A binder for this site on the DUF4440 domain-containing protein from Actinomycetes has to deal with two kinds of chemistry. One side is greasy, lined with leucine, valine, alanine and proline, while the other mixes acidic and basic side chains along exposed loops and a short helix. All structures and binding effects described here were computed, not measured.

Target sequence: MSSEVHEAASGQAEERAIRALFEATSAAWSDGDAGAFVGRYAQDATVILPGVHLRDRDGIRSAMGAAFAGPLKGSRRIHTTETVRFLGPDVAVVVTRSVTTFAGEVEPPADRWELATWTLVRRGGEWLVEAYHSSPAGLSG

Starting nanobody (VHH): DVQLQESGGGLVQAGGSLRLSCAASGSLDIFMLVGWWRQAPGKEREFVARIDRYRRTRLADSVKGRFTISIDSAENTLALQMNRLKPEDTAVYYCFAFNLLEYWGQGTQVTVSS

Numbering runs sequentially along each chain, not by an antibody scheme. At the start, the binder's CDR3 covered the greasy side, CDR2 faced the charged side, and CDR1 reached target Pro50, Thr100 and Phe102. Every substitution was made in the binder, on the reference, meaning the best design so far.

Introducing Tyr54Ser + Arg56Asp + Phe98Thr lowered the predicted affinity. In CDR2, Ser54 lost the tyrosine's contacts with target Asp111 and Arg112, and Asp56 traded a salt bridge to target Asp111 for a position near the like-charged Glu105. In CDR3, Thr98 kept target Pro71 but lost Ala67 and Leu72. Repulsion and reduced hydrophobic coverage were both plausible costs.

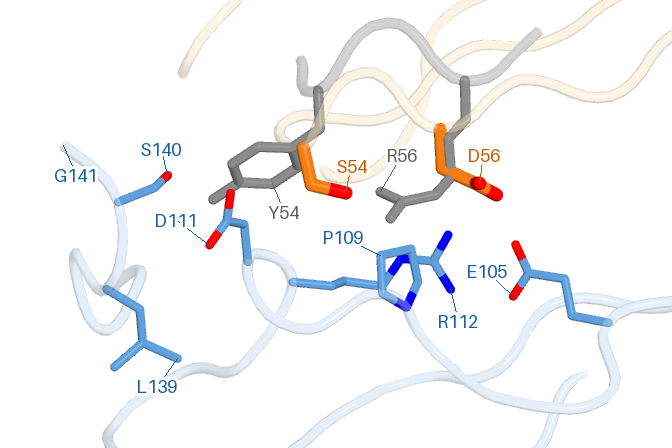
Tyr54Ser and Arg56Asp near target Glu105, Pro109, Asp111 and Arg112, with old side chains gray, new ones orange and target residues blue. These views use one predicted model apiece and draw its polar contacts as dashes; some don't hold up in repeat predictions, and the text doesn't count them.

As a result of Tyr54Gly + Arg58Tyr + Leu101Val, predicted affinity increased, and this candidate became the reference. Gly54 only grazed target Asp111, so the tyrosine's backbone hydrogen bond there was evidently dispensable. Tyr58 hydrogen-bonded to target Glu105, where the arginine had bonded to the Ala103 backbone, and Val101 stayed against target Val52. No single substitution could be credited.

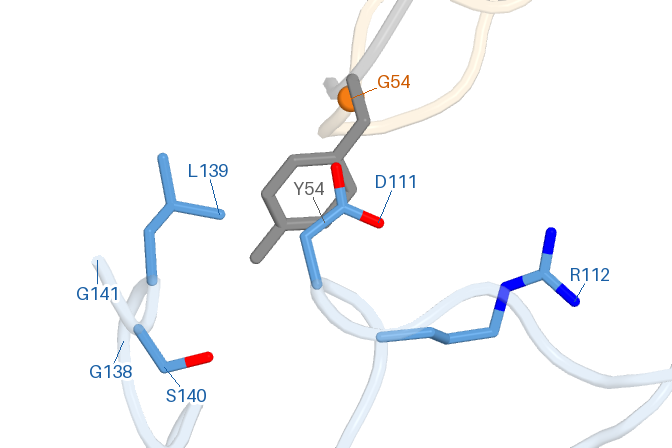
Tyr54Gly beside target Asp111 and Arg112.

Gly54Asp + Arg56His, assessed against the target, gave a predicted loss in affinity. Asp54 reached target Pro109 but put a carboxylate near Asp111, while His56 gave up the arginine's salt bridge to that same aspartate and found no lasting partner. Adding negative charge while removing positive charge probably suited this acidic spot poorly.

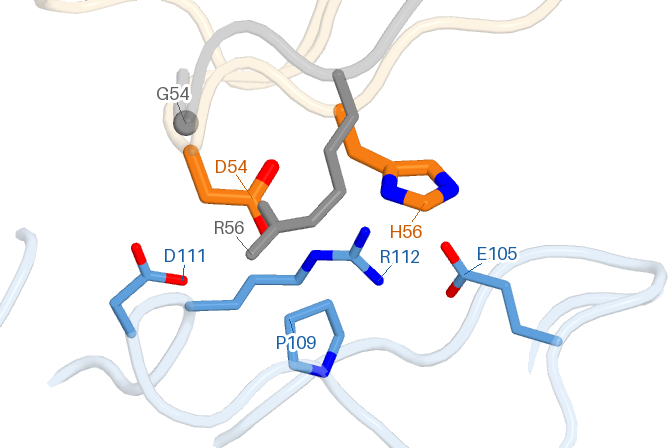
Arg56His and Gly54Asp near target Glu105, Pro109, Asp111 and Arg112.

Between the reference and Phe98Met + Val101Ile, the better predicted binder was the reference. Met98 retained target Pro71 and Leu72 but not Ala67, and Ile101 touched target Val52 just as the valine had. Both side chains remained hydrophobic, and the contacts offered no clear explanation.

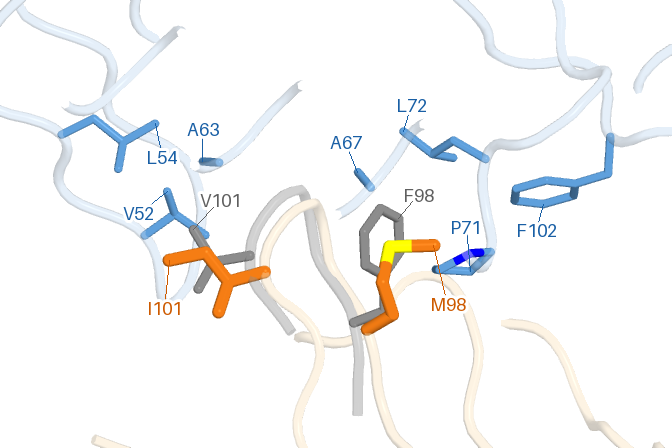
Phe98Met and Val101Ile among target Val52, Leu54, Ala67, Pro71 and Leu72.

With Leu33Ile + Arg56Lys + Leu100Ile in place, the binder was expected to bind about as before, and the reference stayed. Ile33 still met target Phe102, Ile100 still met target Leu49 and Met64, and Lys56 moved the salt bridge from target Asp111 to Glu105. Each substitution preserved the side chain's chemical character, which fitted the tie.

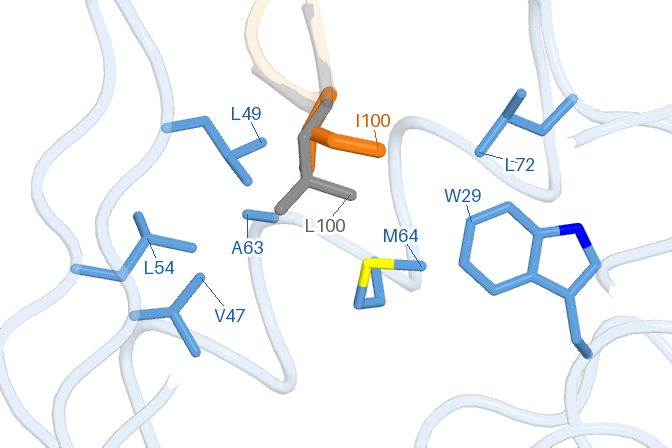
Leu100Ile among target Trp29, Leu49 and Met64.

Against the target, Met32Glu + Phe98Leu was predicted to perform better than the reference, and replaced it. Glu32 in CDR1 kept the contact with target Phe102 despite lying near the like-charged Glu114, and Leu98 held target Pro71 and Leu72 without Ala67. The gain may have come from adjustments nearby: binder Arg50 now hydrogen-bonded to the target's Ala103 backbone, binder Leu100 reached target Trp29, and binder Glu102 reached target Ala66.

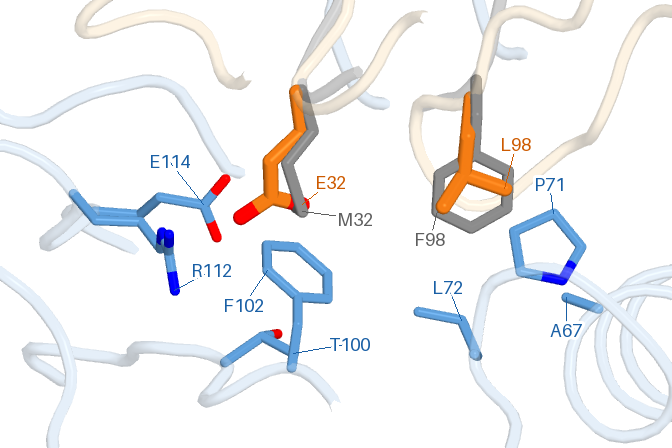
Met32Glu and Phe98Leu with target Pro71, Leu72, Phe102 and Glu114.

Introducing Arg50Tyr + Leu100Phe + Tyr103Asn sharply lowered the predicted affinity. Tyr50 in CDR2 and Asn103 in CDR3 both lost touch with the target, removing hydrogen bonds to its backbone at Ala103 and Gly51, respectively. Phe100 met target Trp29, Leu49 and Met64, as the leucine had. The missing bonds were likely contributors, though the bulkier ring may also have fitted poorly.

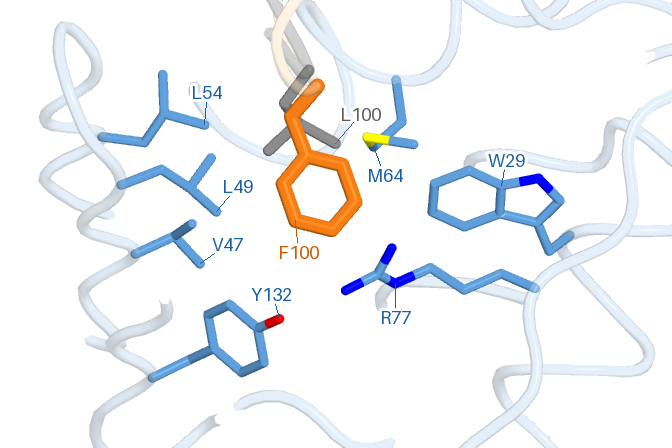
Leu100Phe among target Trp29, Val47, Leu49 and Met64.

As a result of Glu102Val alone, predicted affinity rose greatly, making this the new reference. The CDR3 glutamate had lain against target Ala66 and Pro71, which offer a carboxylate no charged partner. Valine kept those contacts and added target Ala67, although binder Leu98 slipped off Pro71. Covering this nonpolar patch with a compact hydrocarbon probably also avoided the cost of stripping water from a charge.

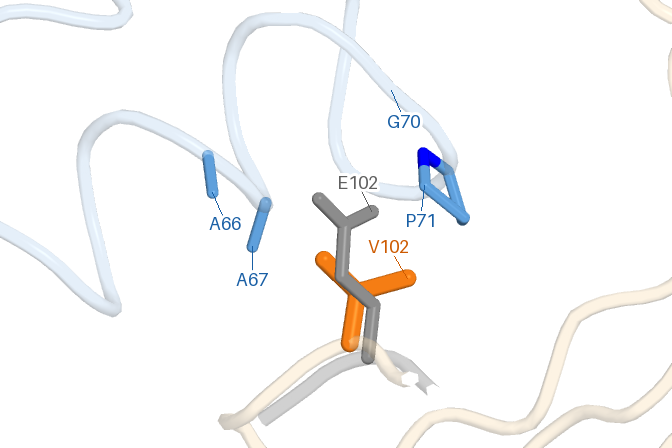
Glu102Val beside target Ala66, Ala67, Gly70 and Pro71.

Leu98Val showed essentially no change in computed affinity and was not kept. The leucine had touched only target Leu72, whereas valine touched Pro71 as well. Either aliphatic side chain seemed adequate here.

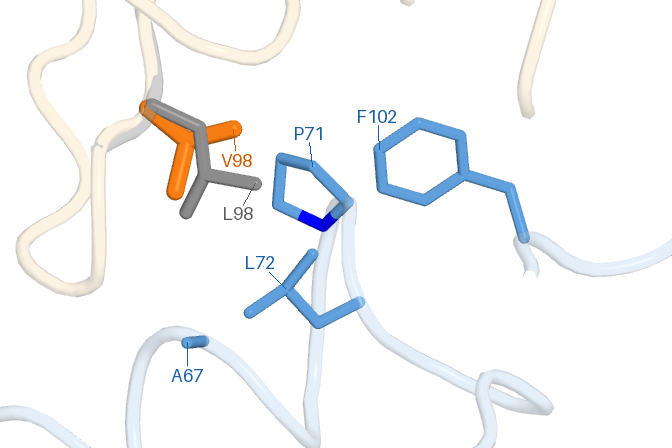
Leu98Val near target Ala67, Pro71, Leu72 and Phe102.

Of the reference and Arg56Tyr + Leu98Phe + Asn99Val, the reference was predicted to bind better. Tyr56 kept target Pro109, and binder Arg55 took over the salt bridge to target Asp111. Phe98 spread across target Ala67, Pro71 and Leu72, but Val99 exchanged a hydrogen bond to the target's Pro50 backbone for contact with Val52. Binder Leu100 and Val101 also lost target Trp29 and Leu54, respectively, suggesting a less favorable seating of CDR3.

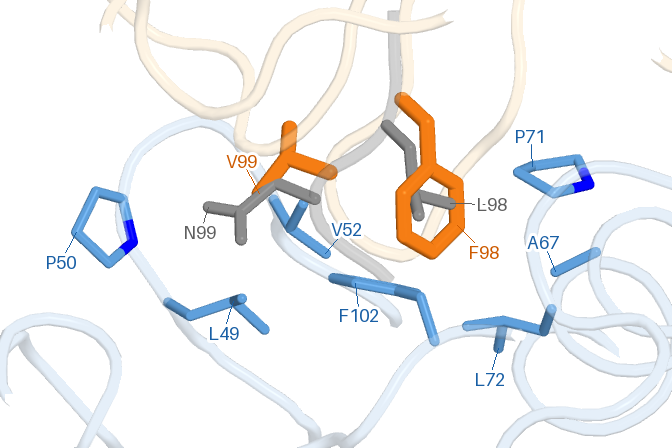
Leu98Phe and Asn99Val with target Pro50, Val52, Ala67, Pro71 and Leu72.

Once Asp52Phe + Asn99Met was introduced, the binder was expected to bind more loosely. Phe52 in CDR2 lay against target Phe102 and Arg112, escaping the aspartate's proximity to target Glu105 but sacrificing its salt bridge to Arg112. Met99 touched target Pro50 and Val52 without the backbone hydrogen bond. The added hydrophobic contact apparently did not repay what was lost.

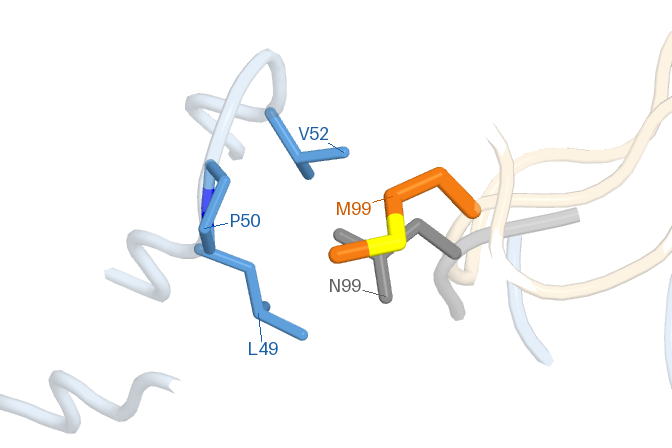
Asn99Met beside target Leu49, Pro50 and Val52.

Glu32Arg + Leu100Ile + Val101Leu performed on par with the reference in the predictions and was set aside. Arg32 formed a salt bridge with target Glu114, but left Phe102 and approached the positive Arg77. Ile100 lost target Trp29, while Leu101 added target Ala63 to Val52 and Leu54. The charge reversal may simply have swapped one repulsion for another.

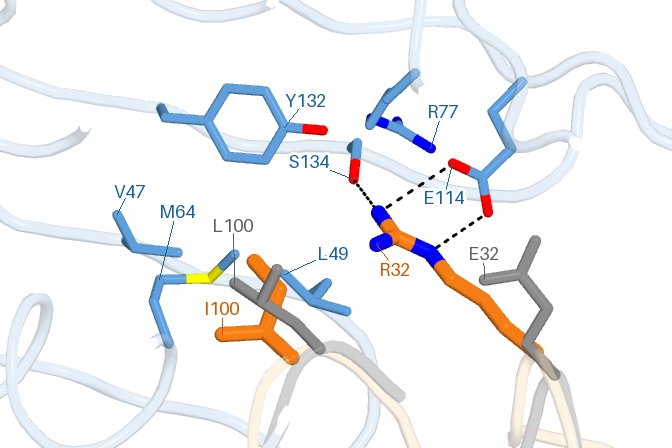
Leu100Ile and Glu32Arg with target Leu49, Met64, Arg77 and Glu114.

Introducing Ile30Tyr + Leu98Tyr + Leu100Ile left the predicted affinity about level, so the reference stood. Tyr98 extended from target Leu72 to Ala67, Pro71 and Phe102. However, Tyr30 in CDR1 lost target Pro50, and Ile100 retained only target Leu49. The gains and losses may have cancelled.

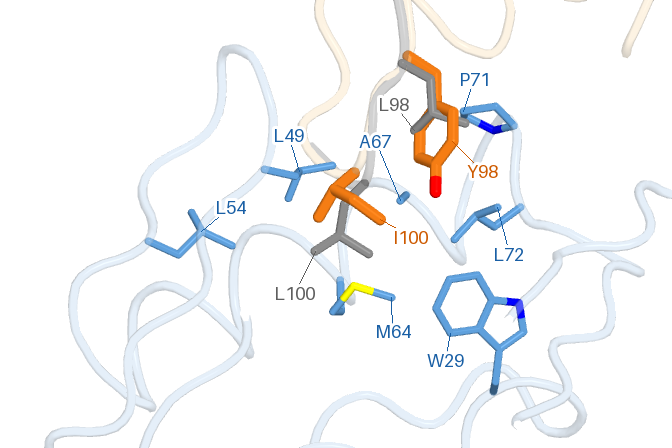
Leu100Ile and Leu98Tyr among target Trp29, Leu49, Met64, Ala67, Pro71 and Leu72.

As a result of Glu32Leu + Arg50Ser + Val102Phe, predicted affinity fell steeply. Leu32 added target Thr100 and Arg112 to its Phe102 contact, but Ser50 no longer bonded to the target's Ala103 backbone. The binder's new Phe102 touched target Pro71 alone, leaving Ala66 and Ala67, perhaps because the ring was too large for that patch. Either loss could have driven the drop.

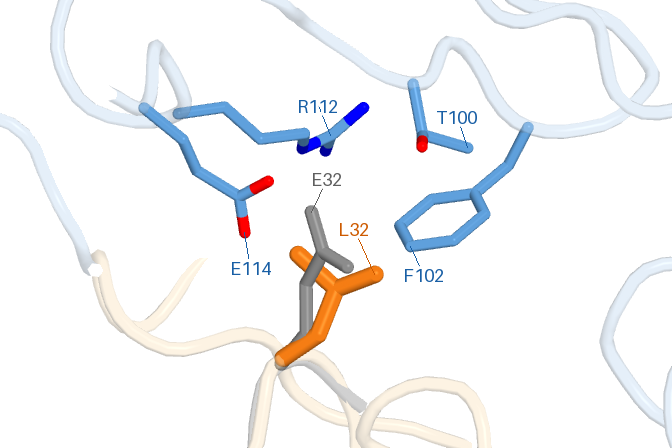
Glu32Leu near target Thr100, Phe102, Arg112 and Glu114.

Leu98Phe + Asn99Arg gave no real change in modelled affinity and was not carried forward. Phe98 again added target Ala67 and Pro71, while Arg99 rested against target Pro50 without the asparagine's hydrogen bond. That bond was therefore not essential, at least in this combination.

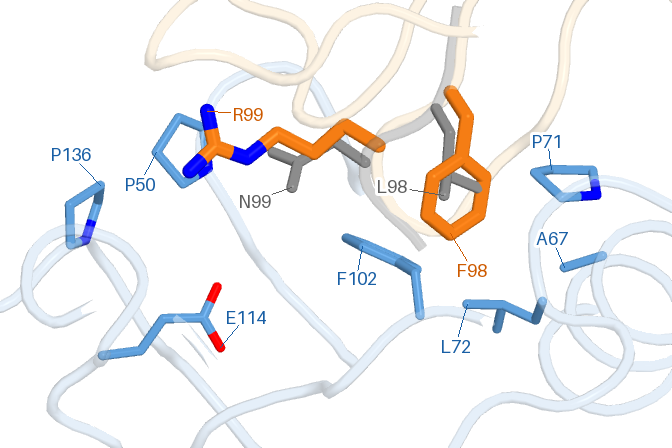
Leu98Phe and Asn99Arg with target Pro50, Ala67, Pro71 and Leu72.

Between the reference and Phe31Met + Arg56His + Leu100Ile, neither was the better predicted binder, so the reference remained. Binder position 31 made no persistent contact with either side chain, and Ile100 matched the leucine's contacts. His56 kept target Pro109 without the Asp111 salt bridge. This suggested that Asp54 had been the larger liability in the earlier histidine candidate, although the backgrounds differed.

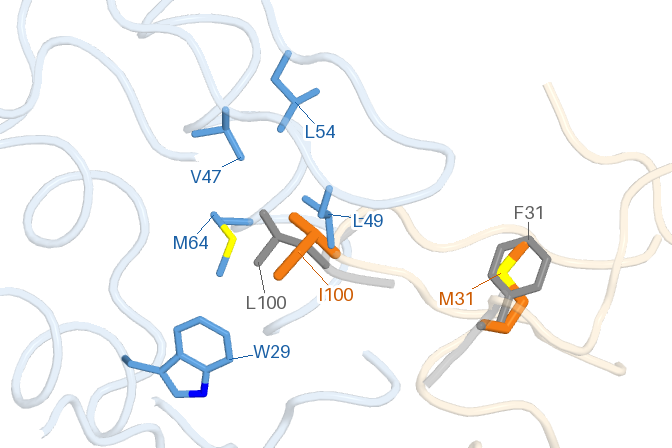
Leu100Ile and Phe31Met, shown with target Trp29, Leu49 and Met64.

With Tyr58Arg + Val101Leu + Val102Gln in place, the binder was expected to bind far more loosely. Arg58 kept the tyrosine's contact with target Gly104 and added a backbone hydrogen bond, while Leu101 held target Val52 but lost Leu54. Gln102 hydrogen-bonded to the target's Ala66 backbone but left Ala67 and Pro71. Given the earlier glutamate result, a polar side chain on this patch was the likeliest cause.

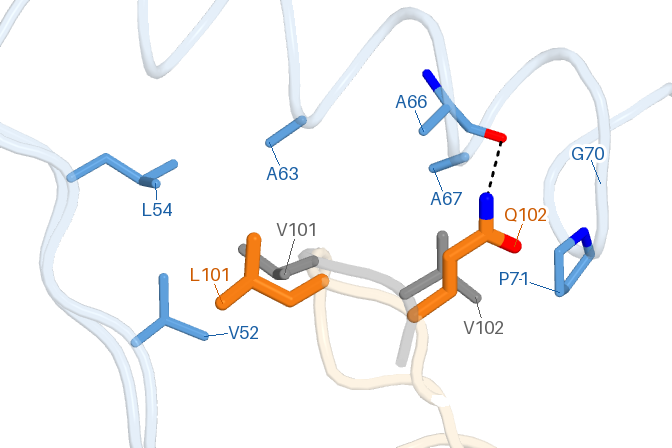
Val102Gln and Val101Leu among target Val52, Leu54, Ala66, Ala67 and Pro71.

Against the target, Arg56Asn was predicted to perform about as well as the reference, which was retained. Asn56 stayed against target Pro109 but lost the salt bridge to Asp111. As a lone substitution, it indicated that this bridge contributed little, as is common for ion pairs exposed to water.

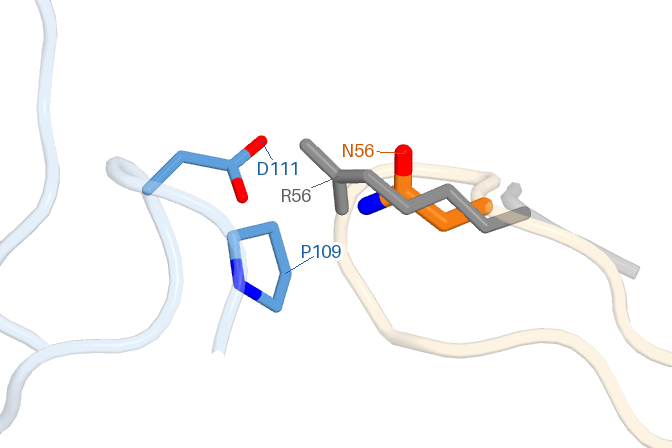
Arg56Asn beside target Pro109 and Asp111.

The best design overall carried Met32Glu + Tyr54Gly + Arg58Tyr + Phe98Leu + Leu101Val + Glu102Val. It was predicted to bind far better than the starting nanobody, with a confidently modelled interface.

Final sequence: DVQLQESGGGLVQAGGSLRLSCAASGSLDIFELVGWWRQAPGKEREFVARIDRGRRTYLADSVKGRFTISIDSAENTLALQMNRLKPEDTAVYYCFALNLVVYWGQGTQVTVSS

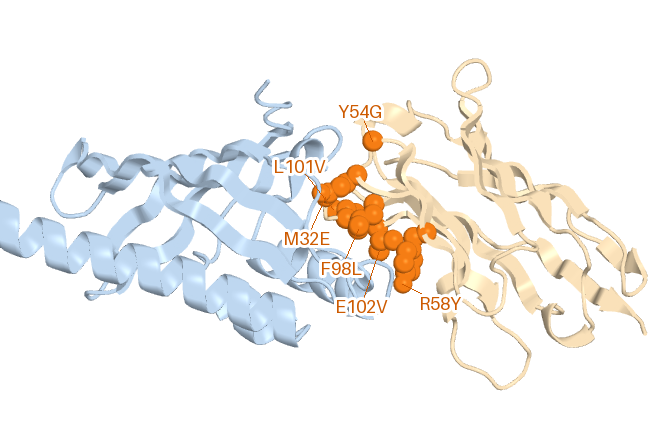
The final complex, with the target pale blue, the binder pale orange and side chains that differ from the start as orange spheres.

Above all, the predictions favored a compact hydrophobic side chain at binder position 102, where valine covered target Ala66, Ala67 and Pro71. Glutamate was much poorer there, and candidates containing glutamine or phenylalanine fell sharply. The rest of the greasy side was served by leucine or valine at binder position 98 over target Leu72, leucine or isoleucine at 100 against target Leu49 and Met64, and valine at 101 against target Val52 and Leu54. Aromatic rings at 98 added contacts without an evident net gain.

Among polar contacts, the predictions favored keeping binder Arg50, bonded to the target's Ala103 backbone, and binder Asp52, paired with target Arg112. Asparagine was the safest choice at binder position 99, where hydrophobic replacements appeared only in losing candidates. All three were changed only in combination, so their individual roles remained uncertain. Binder position 56 did not need its charge, and position 54 worked as glycine. The things to avoid were aspartate at those two positions, near target Glu105 and Asp111, and polar or bulky side chains on the target's Ala66, Ala67 and Pro71 patch.